# Reading a nanobody interface, one side chain at a time

The starting design is a nanobody (VHH) of 117 residues, modelled against a DUF6894 domain-containing protein from Lichenibacterium minor. All structures and binding outcomes here are in silico predictions, not measurements.

Target sequence: MPRYFFDTCDGERQVRDETGIDLAGPQDIPREAAILLQGLGLAEMLKGRSRIFIVRVRRDDGAFVYRGTAKLDIE

Starting nanobody: QVQLQESGGGLVEAGGSLRLSCLGSGLTDGFDTMGWFRQAPGKEREFVASILIRFNRTNYADSVKGRFTISRDNAKNTVYLQMSSLKPEDTAVYYCAGFNGGFGLVWGQGTQVTVSS

Folding the sequences together gives this model.
């Protein structure tokens, strides 16, 4: 199964994914990216801060194949 | 019905260690994210650590980095919080939390950790 790497940024912290996950194909990437972005937002919800999370997905050959953005907006 | 149950809390001297466990039940598909939060008397609940299960990816509050480690049991909906170099300011009720895209956020009932000087 192809392996994909989910790099993220939240404006303060950038994380390069050194582990990756195996997916059946690129059609699974949007769902997995959404799950990742929701998980990143969990820690920030109780802090009351608004934040934008960006995920960029790399294939194992280094090519970027997907970008997602999520906005946590606490008012 | 989905439930989380914490265990492993107690009284420990400063500099000591404790290991908390959080067991999930009632959800055969598991959680997407699990984590630990804590609340000291008179303070707001604060984030401690989380793990994104499918990504095996951890995140820590700055106040616990290098001292606490979150981990999981691959075969079960169980996460652990290994706490080392404990300080009196770590005294709090520790809550396990789990998130699944289908039903949202679930909290445990909490376990007391008391660190004496």
């Amino acid at each position: 199964m192809p392996r994909y790497f989910f790099d993220t940024c939240d404006g303060e912290r950038q994380v390069r994914d050194e582990t990756g996950i195996d997916l059946a194909g690129p059609q699974d990437i949007p769902r997995e990216a959404a799950i990742l972005l929701q998980g990143l937002g969990l820690a920030e919800m109780l802090k009351g801060r608004s934040r934008i999370f960006i995920v960029r997905v790399r294939r194992d050959d280094g090519a970027f194949v997907y970008r997602g953005t999520a906005k946590l907006d606490i008012e | 019905q989905v439930q989380l149950q914490e265990s492993g809390g107690g009284l420990v001297e400063a500099g000591g260690s404790l290991r908390l466990s959080c067991l999930g039940s009632g959800l055969t598909d598991g959680f997407d994210t699990m984590g630990w939060f804590r609340q000291a008397p008179g303070k707001e609940r604060e984030f401690v650590a989380s793990i994104l299960i499918r990504f095996n990816r951890t995140n820590y509050a700055d106040s616990v980095k290098g001292r606490f480690t979150i981990s999981r049991d691959n075969a079960k909906n169980t996460v652990y919080l290994q706490m080392s170099s404990l300080k009196p300011e770590d005294t709090a009720v520790y809550y396990c939390a789990g998130f699944n895209g289908g039903f949202g956020l679930v909290w445990g009932q909490g376990t007391q950790v008391t660190v004496s000087s």

Residues are numbered sequentially along each chain, not by an antibody scheme.

The nanobody lies along a largely nonpolar helical stretch of the target, from Glu32 to Met45. Its CDR2 loop meets the early part of this stretch and reaches across to strand residues, including the target's Phe6, Thr8, Arg13 and Val15. CDR1 and CDR3 rest against the target's Ile35, Gln38, Gly39 and Leu42. The nanobody's framework residues Phe37, Arg45, Phe47 and Trp107 cover the far end, around the target's Leu42, Ala43 and Leu46.

Each candidate makes one change to the nanobody and is compared with the best design so far.

## Candidate 1: position 57

Tyrosine in place of Arg57, in CDR2, is predicted to bind worse than the starting design. The arginine hydrogen-bonds to the target's Thr8 and lies against Thr8 and Val15. No reliable pose emerges with tyrosine, so its contacts are unknown. A rigid ring may be unable to follow the strand surface as a long, flexible chain does.

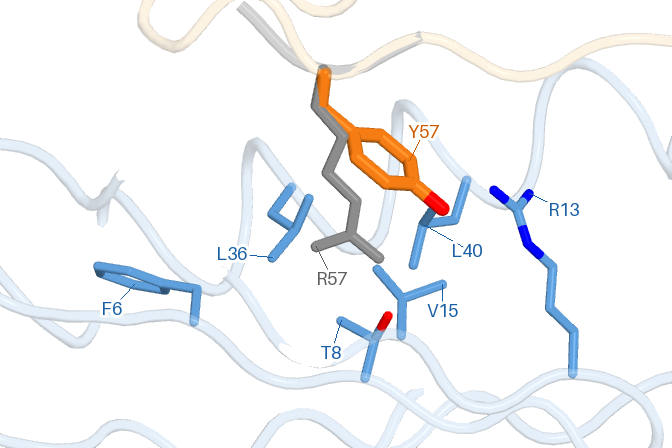
Tyrosine (orange) in place of Arg57 (gray), laid onto the earlier design's pose, with target residues including Thr8 and Val15 in blue. Only one of the repeated predictions is pictured each time, with dashes for its possible hydrogen bonds; the description keeps to bonds found in a majority of the models.

## Candidate 2: position 54

Glutamine in place of Arg54, also in CDR2, underperforms in silico. The arginine forms a salt bridge with the target's Glu32, though it also sits near the like charge of the target's Arg31. Neutral glutamine cannot be placed with confidence. The likely reading is that the attraction is worth more than the repulsion costs.

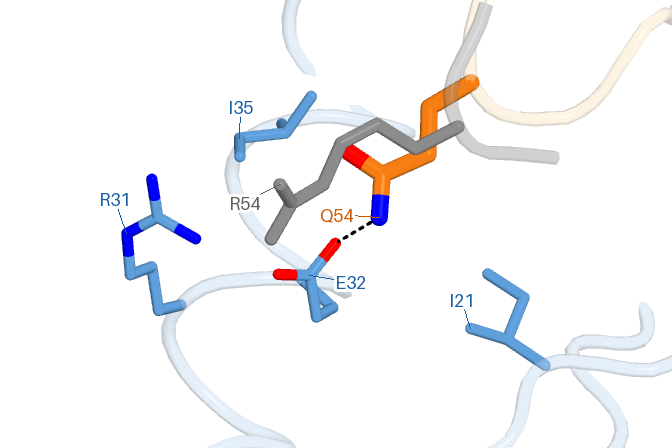
Glutamine in place of Arg54, near the target's Arg31 and Glu32.

## Candidate 3: position 59

Isoleucine in place of Asn59, in CDR2, is predicted to boost binding. The asparagine hydrogen-bonds to the target's Arg13, whereas isoleucine settles against the target's Leu40. An exposed hydrogen bond competes with water, so burying nonpolar surface plausibly pays better here. Ile59 is carried forward in the new best design so far.

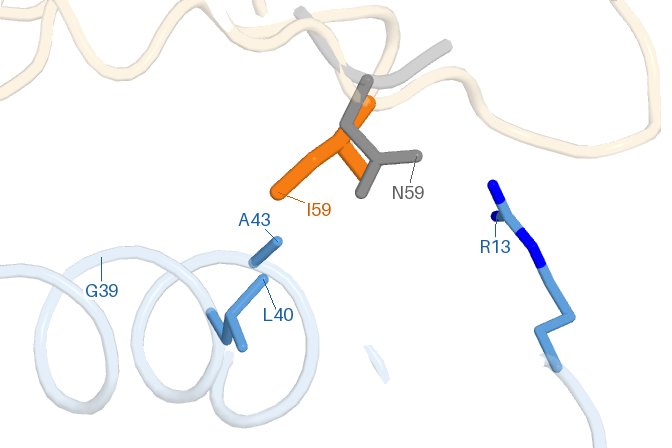
Isoleucine in place of Asn59, with the target's Arg13, Leu40 and Ala43.

## Candidate 4: position 55

Methionine in place of Phe55, in CDR2, gives a poorer predicted binder. The phenyl ring nestles among the target's Phe6, Ile21, Glu32 and Leu36, where helix, strand and loop meet. The methionine variant yields no dependable pose. Its side chain is nonpolar too, but probably too slender and flexible to stand in for a broad ring.

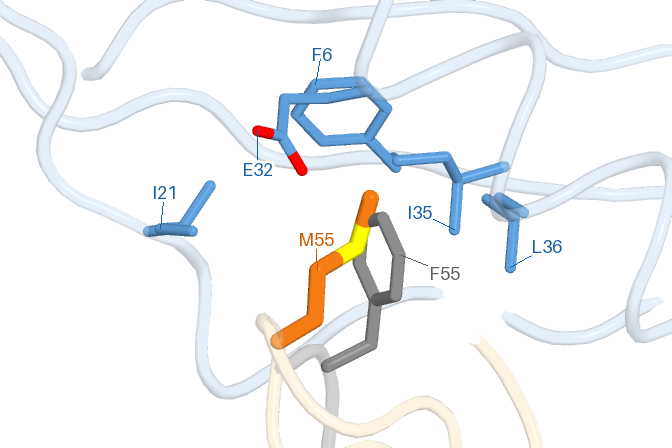
Methionine in place of Phe55, among the target's Phe6, Ile21, Glu32 and Leu36.

## Candidate 5: position 54

Valine in place of Arg54 is predicted to bind far worse. The arginine both leans on the target's Glu32 and pairs with its charge, and with valine the binding geometry is uncertain. Glutamine at least retains some length and polarity. Valine has neither, which may explain the larger loss.

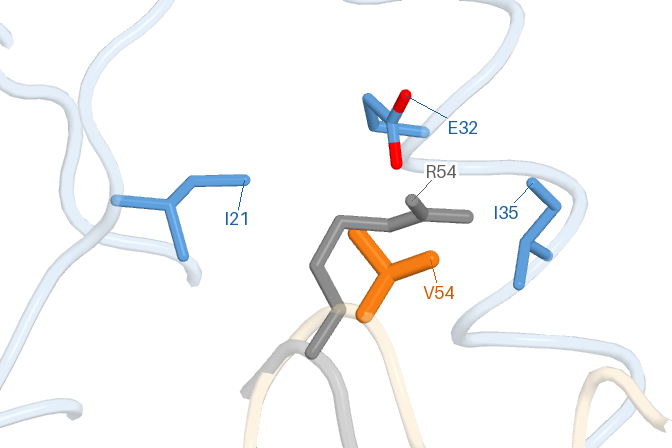
Valine in place of Arg54, near the target's Ile21, Glu32 and Ile35.

## Candidate 6: position 57

Serine in place of Arg57 sharply diminishes predicted binding. The arginine's hydrogen bond to the target's Thr8 and its contact with Val15 have no known replacement, since the variant finds no convincing pose. Serine can donate a hydrogen bond, but is probably much too short to deliver one to the strands.

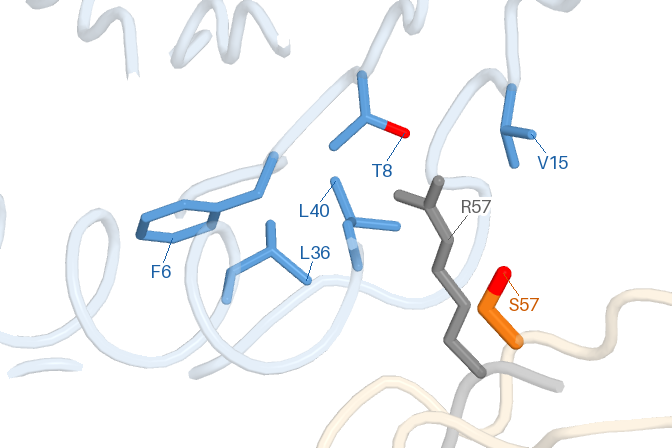
Serine in place of Arg57, with the target's Phe6, Thr8 and Val15.

## Candidate 7: position 55

Leucine in place of Phe55 underperforms by a wide margin in silico. The model cannot say how this variant meets the ring's partners, the target's Phe6, Ile21, Glu32 and Leu36. Together with methionine, it suggests that being nonpolar is not enough: the site seems to need the reach and flat face of phenylalanine.

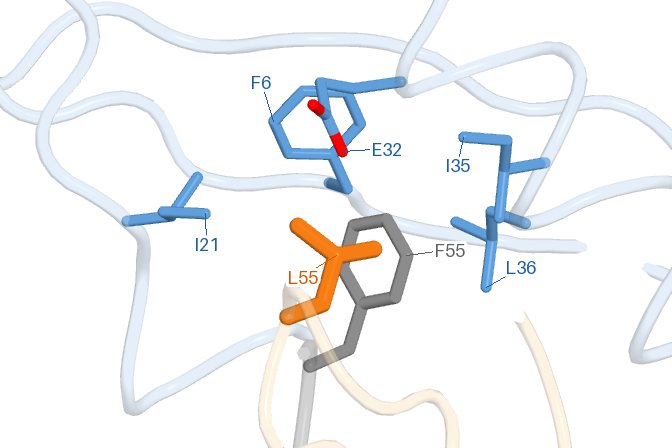
Leucine in place of Phe55, among the target's Phe6, Ile21, Glu32 and Leu36.

## Candidate 8: position 52

Isoleucine in place of Leu52, in CDR2, makes a far better predicted binder. Both side chains touch the target's Leu36, Gly39 and Leu40, and elsewhere the nanobody's Phe37 gains contact with the target's Met45.

The unchanged partners do little to explain so large a gain. Glycine leaves a shallow hollow on a helix, and isoleucine, which branches closer to the backbone, may fit it more snugly or steady the loop. The best design so far now carries Ile52 and Ile59.

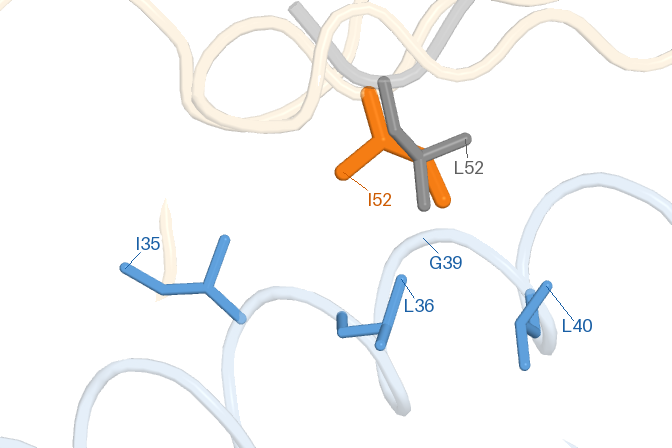
Isoleucine in place of Leu52, facing the target's Leu36, Gly39 and Leu40.

## Candidate 9: position 33

Leucine in place of Thr33, in CDR1, is expected to hurt binding badly. Threonine sits against the target's Gly39 and Leu42, while leucine shifts to Gln38 and Gly39. The nanobody's Phe37 and Leu105 both lose the target's Met45, and its Arg45 loses the target's Leu46, which Phe47 picks up. The longer side chain seems to act as a wedge, disturbing the fit farther along the helix.

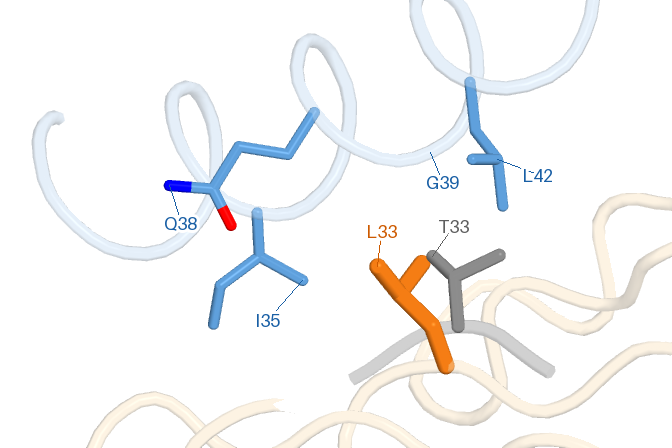
Leucine in place of Thr33, beside the target's Gln38, Gly39 and Leu42.

## Candidate 10: position 52

With tyrosine in place of Ile52, predicted binding is much worse. Isoleucine fits against the target's Leu36, Gly39 and Leu40, but the tyrosine variant has no trustworthy pose. A large ring with a polar hydroxyl is probably hard to accommodate on this close, nonpolar patch.

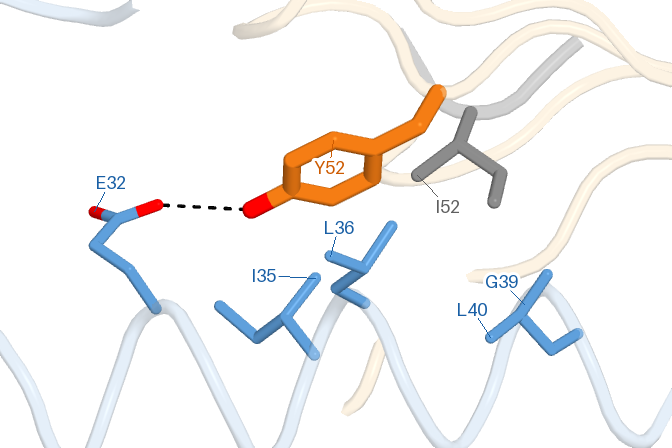
Tyrosine in place of Ile52, facing the target's Leu36, Gly39 and Leu40.

## Candidate 11: position 99

Leucine in place of Phe99, in CDR3, outperforms the best design so far in silico. Either residue rests on the target's Gln38, and the nanobody's Arg57 loses a hydrogen bond to the backbone of the target's Phe6. These contacts do not account for the gain, though a smaller side chain may sit more easily beside the helix. Leu99 is carried forward with Ile52 and Ile59.

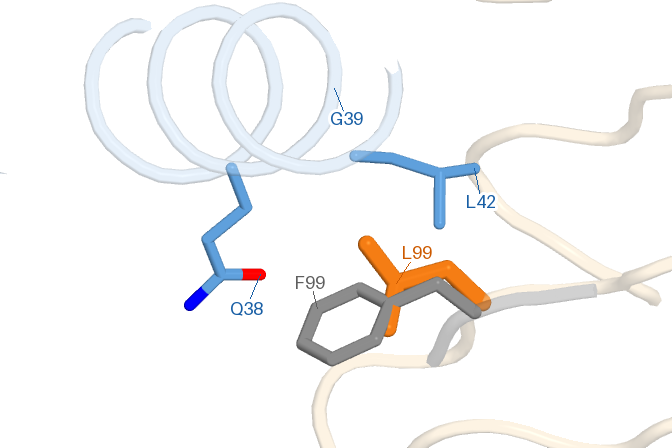
Leucine in place of Phe99, near the target's Gln38, Gly39 and Leu42.

## Candidate 12: position 59

Phenylalanine in place of Ile59 is predicted to diminish binding. The ring keeps isoleucine's contacts with the target's Leu40 and Ala43, but the nanobody's Ile52 loses Leu40. Its Arg57 also leaves the target's Val15 and forms a salt bridge with Asp17. The position appears to favor nonpolar character only at a size that leaves its neighbors undisturbed.

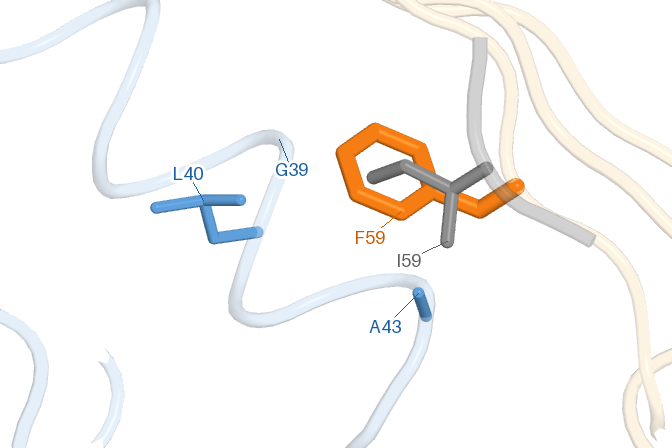
Phenylalanine in place of Ile59, beside the target's Gly39, Leu40 and Ala43.

## Candidate 13: position 32

Tryptophan in place of Asp32, in CDR1, is a poorer predicted binder. Both residues touch the target's Ile35, so the large ring finds no new partner. The contacts leave the loss unexplained, but they show that offering more nonpolar surface to a nonpolar neighbor need not help.

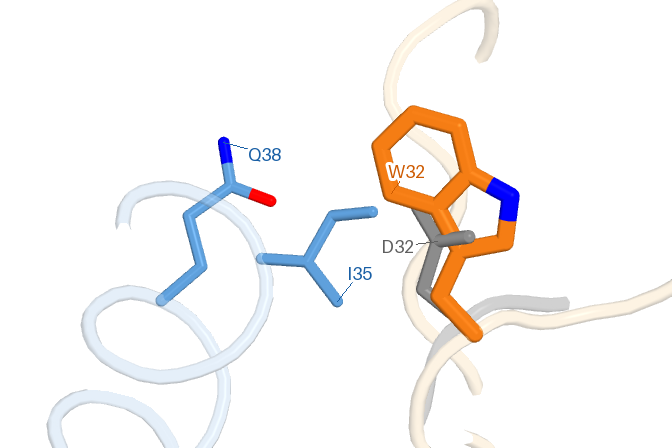
Tryptophan in place of Asp32, near the target's Ile35 and Gln38.

## Candidate 14: position 57

Threonine in place of Arg57 underperforms in silico. Arginine hydrogen-bonds to the target's Thr8 and rests on Val15, while threonine makes no lasting contact with the target. Tyrosine, serine and threonine all offer a hydroxyl and all fall short, which points to arginine's combination of reach, flexibility and a charged, hydrogen-bonding tip.

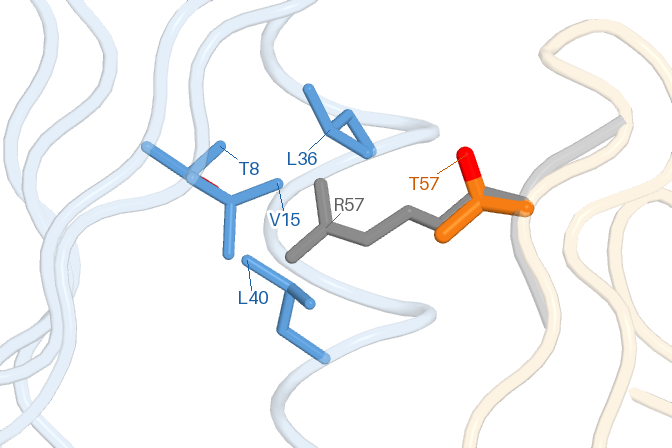
Threonine in place of Arg57, with the target's Thr8 and Val15.

## Candidate 15: position 56

Glycine in place of Asn56, in CDR2, leaves predicted binding about the same. Neither residue holds a contact with the target, although the neighboring Arg57 regains its hydrogen bond to the backbone of the target's Phe6. This side chain seems to contribute little, and the best design so far keeps Asn56.

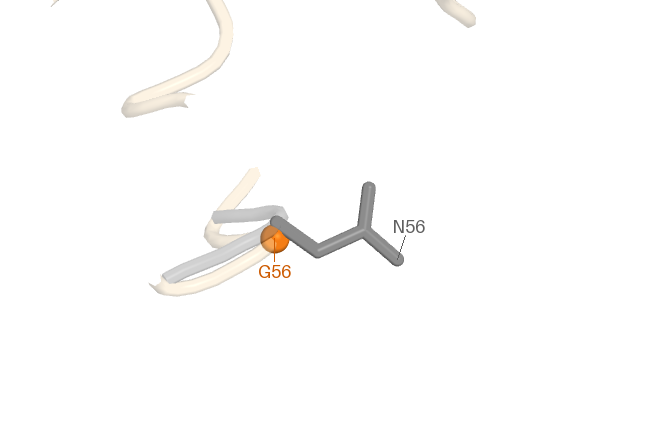
Glycine in place of Asn56, with no target residue close enough to be drawn.

## Candidate 16: position 101

Proline in place of Gly101, in CDR3, is expected neither to help nor to hurt appreciably. Glycine only grazes the target's Gln38, and proline has no persistent partner, while the nanobody's Leu99 picks up the target's Leu42. This peripheral spot apparently tolerates a stiffer backbone without profiting from it. Gly101 stays.

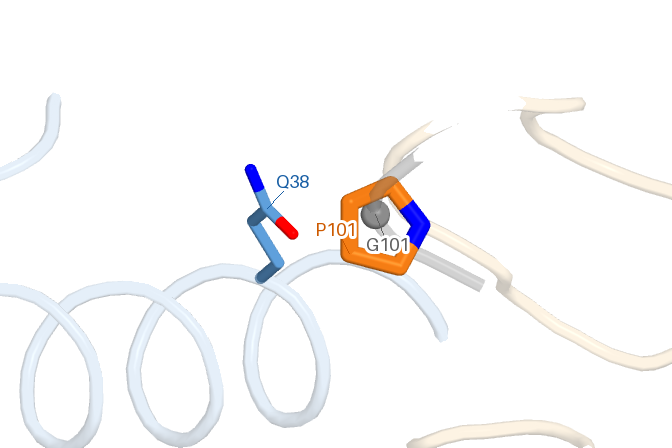
Proline in place of Gly101, near the target's Gln38.

## Candidate 17: position 52

Phenylalanine in place of Ile52 is predicted to bind worse. The ring still meets the target's Leu36, Gly39 and Leu40, but the nanobody's Ile59 loses Leu40, and its Arg54 comes near the like charge of the target's Arg31. The nanobody's Arg57 gains a salt bridge to the target's Asp17 and a hydrogen bond to the Phe6 backbone, evidently without compensating.

This mirrors candidate 12. Positions 52 and 59 share the target's Leu40, and phenylalanine at either seems to crowd out the other.

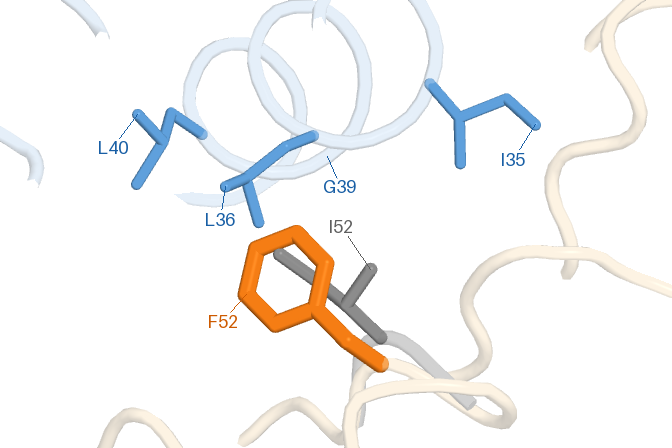
Phenylalanine in place of Ile52, facing the target's Leu36, Gly39 and Leu40.

## Candidate 18: position 105

Glycine in place of Leu105, in CDR3, gives a much poorer predicted binder. Leucine lies against the target's Met45, and glycine has no steady contact. The nanobody's Leu99 gains the target's Leu42, and Arg57 bonds to the target's Phe6 backbone, but neither offsets the loss. Removing the side chain probably uncovers nonpolar surface and may also loosen the loop.

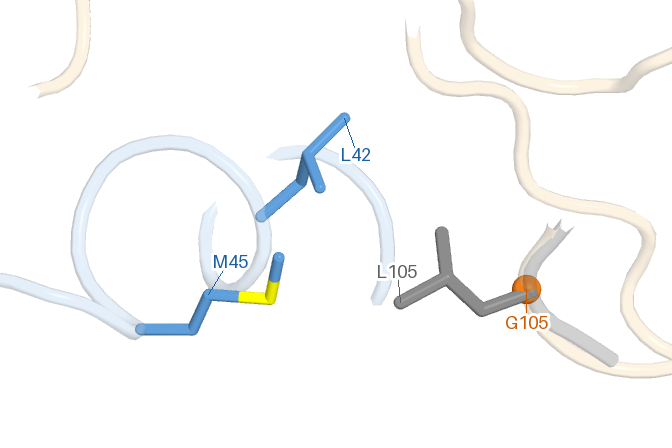
Glycine in place of Leu105, near the target's Leu42 and Met45.

## What this target wants from a binder

The best design overall is candidate 11, which carries Ile52, Ile59 and Leu99. It is predicted to bind far better than the starting design, and its interface is modelled with confidence.

Final nanobody: QVQLQESGGGLVEAGGSLRLSCLGSGLTDGFDTMGWFRQAPGKEREFVASIIIRFNRTIYADSVKGRFTISRDNAKNTVYLQMSSLKPEDTAVYYCAGLNGGFGLVWGQGTQVTVSS

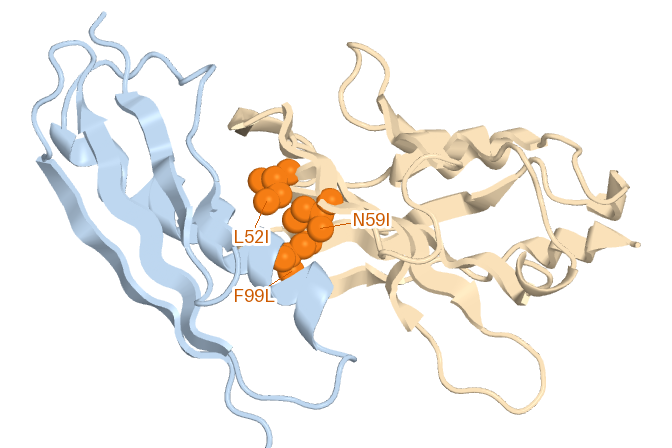
The whole final complex, with the target in pale blue, the nanobody in pale orange and the side chains that differ from the start as orange spheres.

The predictions favor compact, branched, nonpolar side chains along the target's helix. Isoleucine at nanobody positions 52 and 59 covers the target's Leu36, Gly39, Leu40 and Ala43. Leucine is preferred to phenylalanine at 99, beside the target's Gln38, and to glycine at 105, against Met45. The small Thr33 suits the close approach to the target's Gly39 and Leu42.

CDR2 also holds three apparent anchors, each predicted to bind better than every replacement tried. Arg54 supplies a positive charge for the target's Glu32, Phe55 a ring for the site among Phe6, Ile21 and Leu36, and Arg57 a long polar arm for Thr8 and Val15.

The framework completes the interface, though none of its positions is tested. Phe37, Arg45, Phe47 and Trp107 together cover the target's Leu42, Ala43, Met45 and Leu46. The nanobody's Asp62 forms a salt bridge with the target's Arg13, with the like-charged Lys65 nearby.

The predictions argue against added bulk at 32, 33, 52 and 59, against removing the side chain at 105, and against replacing the anchors. The changes tried at 56 and 101 make little difference. Above all, they favor side chains that fit the helix while leaving neighboring contacts intact.